# Designing a minibinder for YhhC

The target is YhhC, a cyclophane-containing peptide 2OG-Fe(II) oxygenase from Enterobacteriaceae.

Target sequence: EILFLKEYLLCDELKRFIENKFDVVLKNKVDIVAHKLISGDKIKIHNDFIEGQESHRILFHFNKNWKEENGGYFMIFSKDEPESLEKIIPPLHGSVQGFEISQNSHHAVSQVYDFERYTVIYSFYRKGNENI

Starting binder: MKREKYFSLFAEESPVLLRFIRLFEKFDNPYESLSREASKARATVVELDPDEEYEAKGDGYRIYISRGGRIYRLVVEEEE

Here is the predicted structure of the unmutated complex.
């Protein structure tokens, strides 16, 4: 039945949560990605910004038994420069990060060691241009 | 008042977020959970070669999986 998939895909509660957190109006469009990194994997600093595309992202981490030596930290930067690091967030199981995608939304994932790092990502799309 | 650029919290702090954690914990990992739910909806799951991009169309969503099953993506879009 379509109801099972609807619980994963039709995420009005989650959309409203993001809309309230960021004071934004979102389209009904949503992308869901299940992401896995393994030993040796990392993601370099980037911002993911493409005009008219994804505007907000929320990450759910599923990393039971994760330890500091496993790495895979979610890192937030103010610029596309390593020295601009502002926040290092361990990918603890049940932890959640959300952020606006912009030219300034620089982020990375540090190298993973001896672990399977799982993250589920919901991507949302802003409804037209907003005047602020 | 300053507008937030990002947040970080534990899902236990919000019933909404906790529900989504629970949805993806149904099986061994979130990839398996999402894959099984997509199969129940008769969605096609396609595993891609490295650097390959593929769009499979079905009941209003698109599904992509990259090399080795590391990424599983569902897209739902309503007509405006």
């Amino acid at each position: 039945e379509i109801l099972f998939l609807k619980e994963y895909l039709l995420c009005d509660e989650l959309k409203r949560f993001i809309e309230n957190k960021f004071d934004v109006v979102l389209k009904n469009k949503v992308d869901i990605v299940a992401h896995k990194l393994i030993s040796g994997d990392k993601i370099k600093i980037h911002n993911d910004f493409i005009e008219g595309q994804e505007s907000h992202r929320i990450l759910f981490h599923f990393n039971k038994n994760w330890k500091e030596e496993n790495g895979g930290y979610f890192m937030i930067f103010s610029k596309d420069e390593p020295e601009s690091l502002e926040k290092i967030i361990p990918p603890l199981h049940g932890s959640v990060q959300g952020f606006e995608i912009s030219q300034n939304s620089h982020h990375a994932v540090s190298q993973v060691y001896d672990f399977e790092r799982y993250t589920v990502i919901y991507s949302f799309y802003r409804k037209g241009n907003e005047n602020i | 008042m300053k507008r937030e650029k990002y947040f970080s919290l534990f899902a236990e702090e919000s019933p909404v977020l906790l529900r989504f954690i629970r949805l993806f914990e149904k099986f061994d990992n979130p990839y398996e959970s999402l894959s099984r739910e997509a199969s129940k909806a008769r969605a096609t799951v396609v595993e891609l070669d490295p650097d390959e991009e593929y769009e499979a169309k079905g009941d209003g969503y698109r599904i992509y999986i990259s090399r080795g099953g590391r990424i599983y993506r569902l897209v739902v879009e309503e007509e405006e």

All structures and binding effects described here are computed predictions, not measurements.

## The first strand and the helices

Before ordering a binder with Phe7 to Met, Leu17 to Glu and Arg70 to Leu, should we expect binding to suffer? Yes, predicted binding falls sharply, and no reliable complex emerges. Binder Phe7 and Leu17 both lie against target Phe17, while Arg70 forms a salt bridge with target Asp41. Burying a charged Glu is probably costly, but any of these substitutions could contribute.

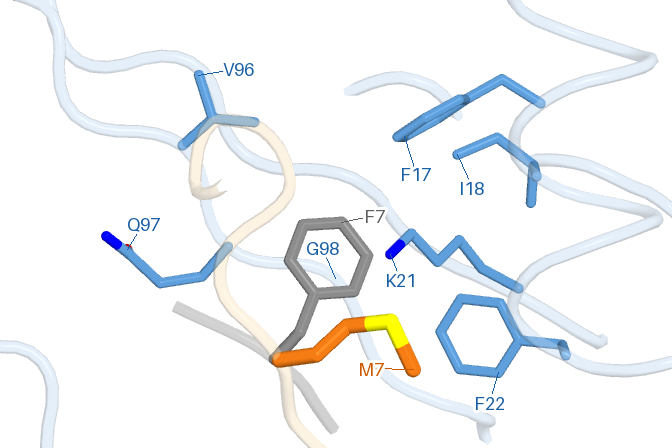
Phe7 to Met near target Phe17, Ile18 and Phe22, with the old side chain gray, the new one orange and target residues blue. Each close-up shows one of several predicted models, with close polar atoms joined by dashes; the description keeps to bonds found in a majority of the models.

Is the effect of Leu23 to Trp, Leu34 to Val and Ala38 to Met positive, negative or null? Essentially null for predicted affinity. Binder Trp23 keeps target Tyr8 and reaches Leu9. In helix 2, the shorter Val34 loses target Tyr8 while Met38 settles against target Leu5, so gains and losses may cancel. The starting binder remains the best design so far.

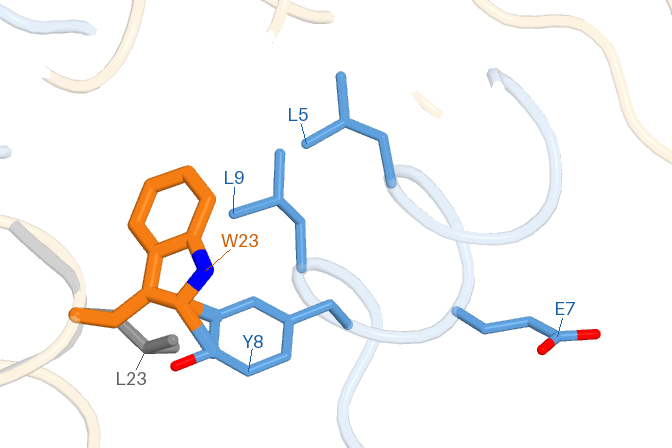
Leu23 to Trp beside target Tyr8 and Leu9.

Does binding rise after Pro30 to Phe, Arg62 to Gln and Ile71 to Tyr? No, it is predicted to fall. Binder Pro30 in helix 2 fits against target Phe62, Tyr118 and Val120, and Phe gives up this patch, perhaps because it is too bulky. Tyr71 adds target Val33, and position 62 has no lasting contact either way.

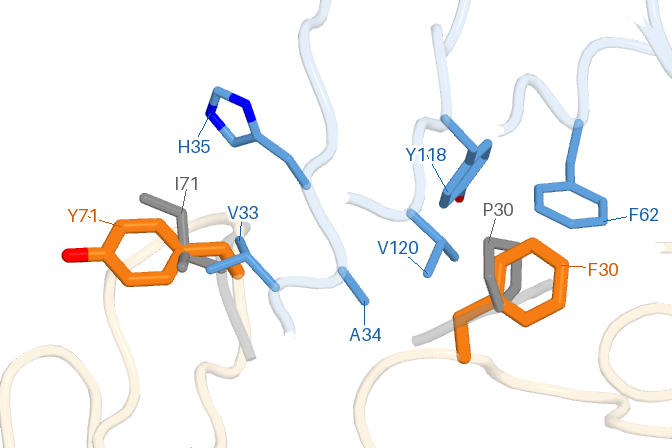
Pro30 to Phe and Ile71 to Tyr, with target Val33, His35, Phe62 and Tyr118.

## Helix 1 and its surroundings

Gain, loss or no change from Lys5 to Arg, Phe20 to Asn and Ala38 to Leu? No real change is predicted. Binder Asn20, in helix 1, loses target Cys11 and Leu14 but keeps Phe60 and hydrogen-bonds to Tyr122, which may compensate. Arg5 retains the backbone hydrogen bond to target Glu100, and Leu38 only grazes target Leu5.

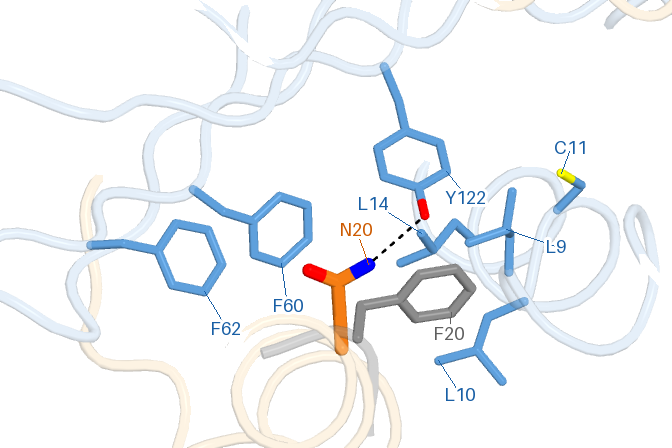
Phe20 to Asn among target Leu14, Phe60 and Tyr122.

Are Ile21 to Gly, Leu23 to Lys and Phe24 to Lys together enhancing, neutral or detrimental? Strongly detrimental in the prediction, which finds no dependable binding arrangement. The original side chains cover target Tyr8, Phe60, Phe62 and Val120. Gly removes packing and tends to weaken helices, while lysines bring charge to an oily surface, so the helix probably loses its grip.

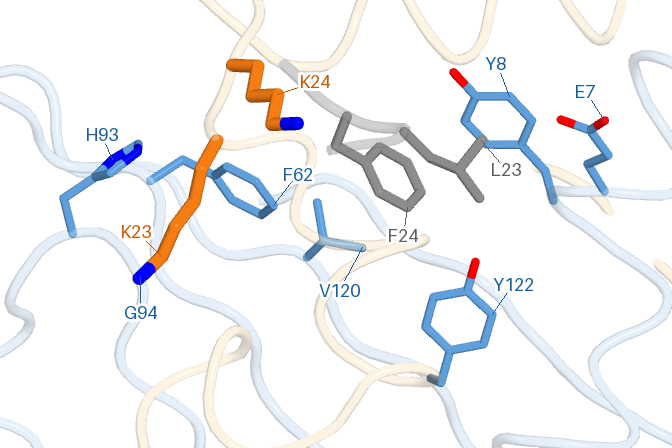
Phe24 to Lys and Leu23 to Lys, laid onto the earlier design's pose near target Tyr8, Phe62 and Val120.

What happens to binding in the mutant with Phe20 to Ile and Glu80 to Gln? It is predicted to go up. Binder Ile20 keeps target Leu14, Phe60 and Tyr122, while nearby Val16 gains target Phe17 and Leu23 gains target Leu9. The smaller hydrophobic side chain may let the helix seat better. Gln80 makes no lasting contact, though its effect is not isolated. This mutant becomes the best design so far.

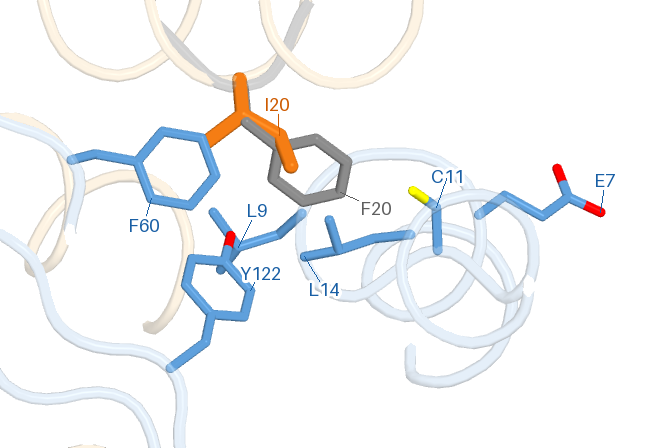
Phe20 to Ile against target Leu14, Phe60 and Tyr122.

## The sheet and neighbouring contacts

Would Tyr61 to His and Val76 to Thr hurt binding? No, the pair is predicted to be about neutral. The binder shifts: position 61 in strand 3 trades target Ile2 and Lys6 for Val30, while position 76 in strand 4 trades a backbone bond to target Val30 for contact with Ile2. This edge seems able to rearrange.

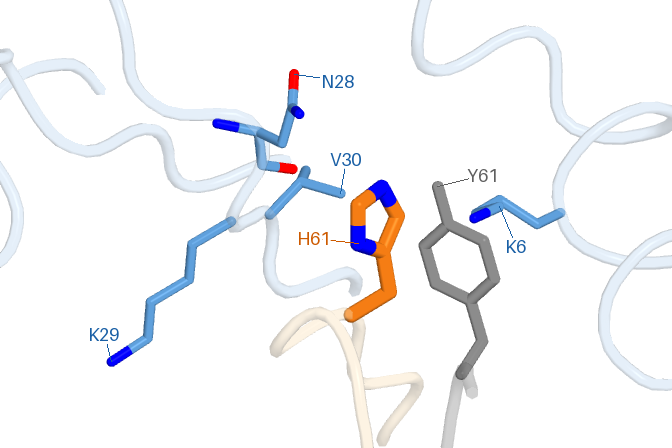
Tyr61 to His near target Lys6 and Val30, with the old binder laid onto the new pose.

Do Lys5 to Tyr, Ala41 to His and Tyr54 to Gln have a positive, negative or null effect? Roughly null, by prediction. Binder Tyr5 loses a salt bridge to target Glu100 but keeps the backbone bond, suggesting that the charge is dispensable. As the binder shifts, position 41 moves from target Leu5 to Phe4. Position 54 stays off the interface.

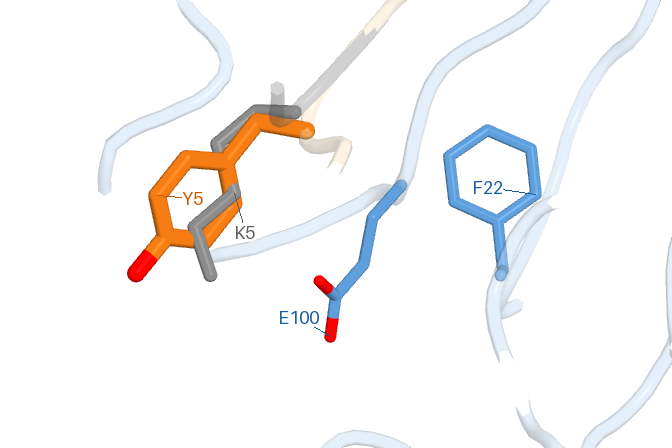
Lys5 to Tyr near target Phe22 and Glu100.

Does binding rise with Ile21 to Met and Tyr31 to Phe? No, predicted binding stays flat. Binder Met21 keeps target Phe60, Phe62 and Gly94 and adds His93, while Phe31 adds target His35. Both conserve the side chain's general character, and the extra contacts bring no evident benefit.

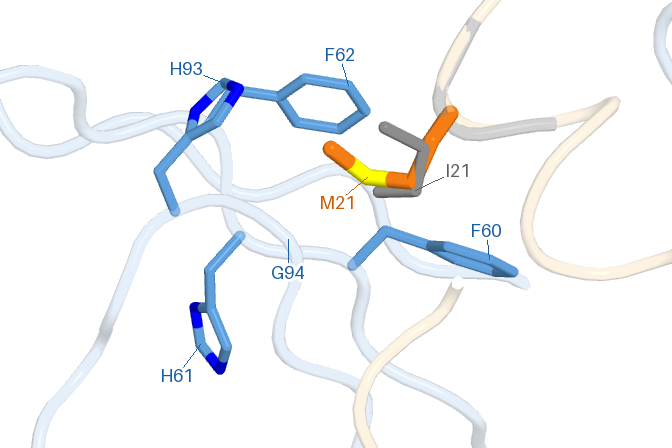
Ile21 to Met beside target Phe60, Phe62 and His93.

Gain, loss or no change from Phe7 to Tyr, Asn29 to Gly and Arg70 to Glu? A predicted loss. Binder Tyr7 keeps its backbone bond to target Gly98 but loses Phe17, Ile18 and Ile58, plausibly because a hydroxyl suits this nonpolar pocket poorly. Gly29 lets go of target Tyr118, and position 70 switches its salt bridge from target Asp41 to Lys36. The blame may be shared.

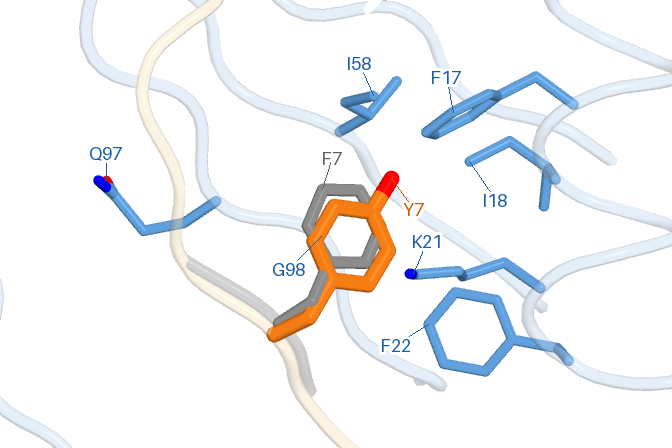
Phe7 to Tyr with target Phe17, Ile18, Lys21 and Phe22.

## The face of helix 1

How would you classify Arg19 to Tyr with Phe24 to Leu: enhancing, neutral or detrimental? Neutral for modelled affinity. Binder Tyr19 gives up a salt bridge with target Glu13. Leu24 loses target Leu9 and Tyr122 but holds Phe62 and Val120, suggesting that a smaller hydrophobic side chain suffices here.

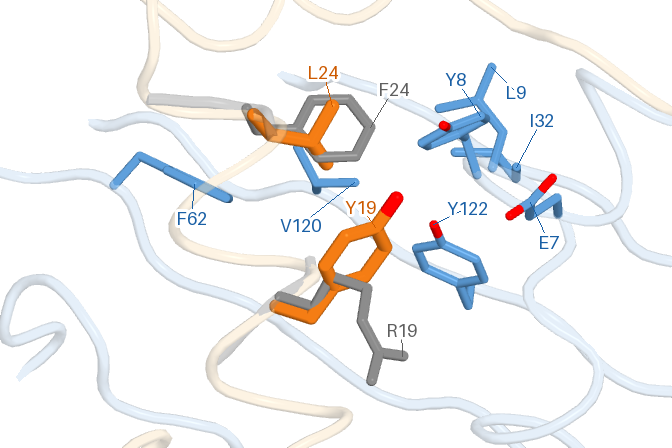
Phe24 to Leu and Arg19 to Tyr, with target Tyr8, Phe62, Val120 and Tyr122.

What becomes of binding with Leu17 to Arg and Tyr31 to Ala? It is predicted to drop steeply. Binder Arg17 hydrogen-bonds to the backbone of target Gly94 but abandons Phe17 and Phe60, and binder Phe7 loses part of its pocket too. Ala31 sheds target Lys36 and Tyr118. Both mutants with a charge at position 17 fare very poorly, which suggests it needs to be nonpolar, although neither changes it alone.

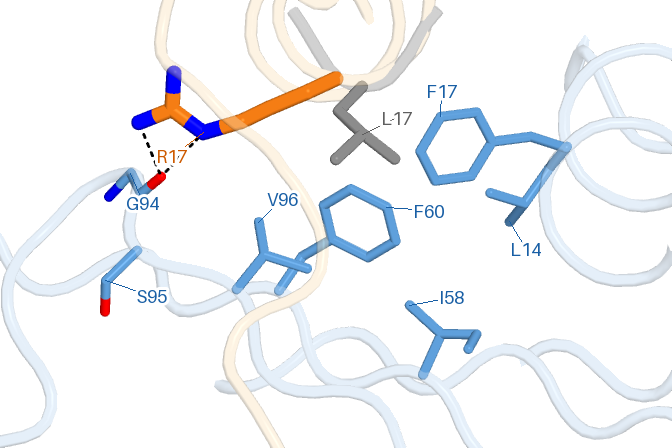
Leu17 to Arg among target Phe17, Phe60, Gly94 and Val96.

Before ordering Ile21 to Phe, Glu25 to Asp and Val75 to Pro, should we expect harm? No, predicted binding is about the same, although the binder shifts. Binder Phe21 exchanges target Phe60 for His93, and the shorter Asp25 still hydrogen-bonds to target His93. Pro75 loses target Asp31, a contact that appears expendable here.

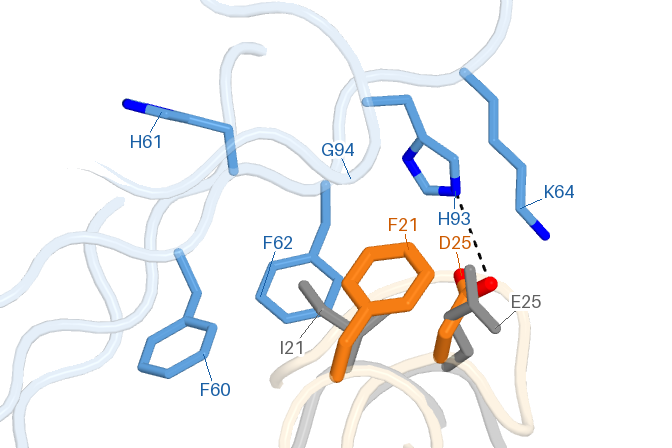
Ile21 to Phe and Glu25 to Asp near target Phe60, Phe62 and His93.

## Strands 1 and 2

Positive, negative or null for Tyr6 to Phe, Lys57 to Thr and Glu79 to Ile? Positive for predicted affinity. In strand 1, binder Phe6 keeps target Ile76, Lys87 and Phe99 and adds Ile89 and Gln97. Removing the hydroxyl may let the ring sit closer on this largely nonpolar patch. Thr57 only brushes target Ile2, and Ile79 has no lasting contact, but binder Glu78 gains a backbone bond to target Asn28. The substitutions share the credit and are all kept in the new best design so far.

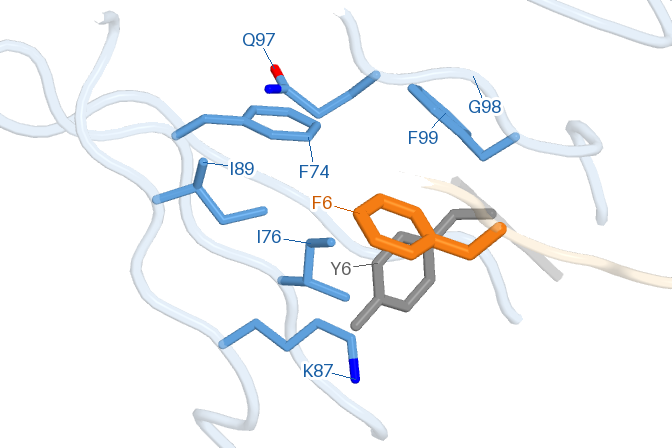
Tyr6 to Phe against target Ile76, Ile89, Gln97 and Phe99.

Does binding rise after Lys5 to Val, Leu34 to Met and Ala56 to Phe? No, computed binding falls. Binder Val5 preserves the backbone bond to target Glu100, but Met34 keeps only target Ile32, losing Leu9 and Ala34. Phe56 in strand 2 meets target Ile2, while helix 1 loses target Leu10. These contacts do not single out a cause.

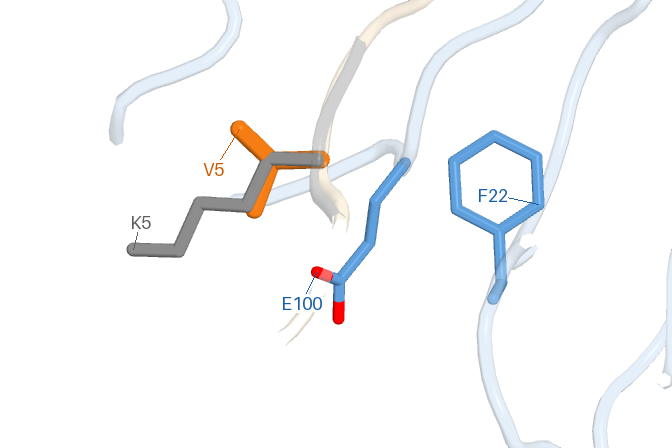
Lys5 to Val near target Phe22 and Glu100.

Gain, loss or no change from Ile21 to Phe with Gly58 to Ile? The prediction is a loss. Binder Phe21 again trades target Phe60 for His93, and Ile58 presses on target Ile2. Since Phe21 was tolerated earlier, bulk at position 58 is the likelier problem, although the surrounding sequence differs.

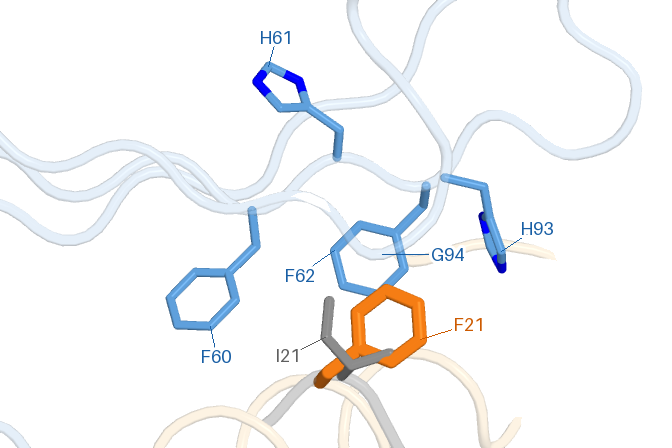
Ile21 to Phe beside target Phe60, Phe62 and His93.

Are Leu9 to Val and Ala56 to Phe enhancing, neutral or detrimental? Detrimental to predicted affinity. Binder Val9 keeps its backbone bond to target Val96 but loses the side-chain packing, probably because it is shorter. Phe56 again meets target Ile2, and its presence in both weakened mutants makes it a suspect too.

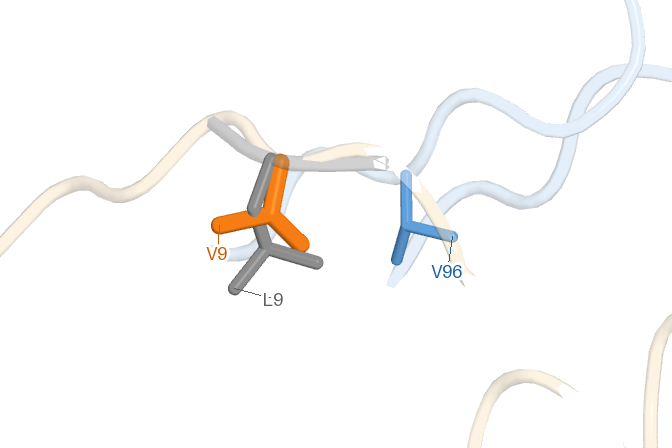
Leu9 to Val beside target Val96.

## The whole interface

The best design overall carries Tyr6 to Phe, Phe20 to Ile, Lys57 to Thr, Glu79 to Ile and Glu80 to Gln. It is predicted to bind far better than the starting binder, with a confidently modelled interface.

Final binder: MKREKFFSLFAEESPVLLRIIRLFEKFDNPYESLSREASKARATVVELDPDEEYEATGDGYRIYISRGGRIYRLVVEEIQ

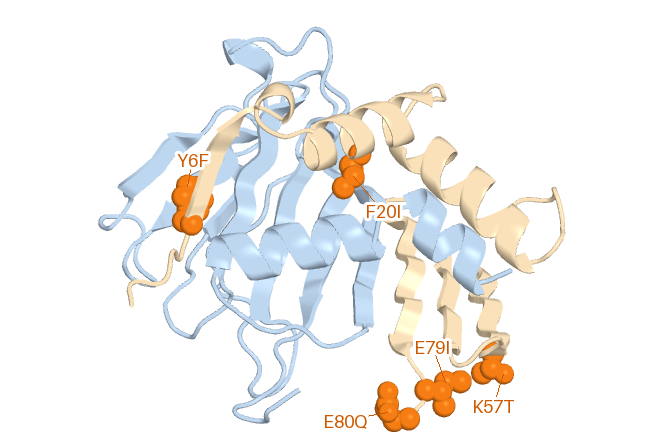
The final complex, with the target pale blue, the binder pale orange and side chains that differ from the start as orange spheres.

The predictions favor a binder that pairs strand 1 with the target's backbone from Gly94 to Glu100, and strand 4 with the stretch from Asn28 to Ala34. On the binder, they favor Phe6 against target Ile76 and Phe99, Phe7 in the pocket around target Phe17 and Ile18, and Leu9 on target Val96. Helix 1 does best with a nonpolar face against target Phe60 and Phe62: Leu17, Ile20, Ile or Met at 21, and Phe or Leu at 24. Compact Pro30 suits the patch at target Tyr118, and Arg70 complements target Asp41.

Because substitutions came in groups, the warnings are inferences. The predictions argue against charge at binder positions 17 and 24, a hydroxyl at 7, shortening Leu9, Gly at 21, and bulky side chains at 30, 56 and 58.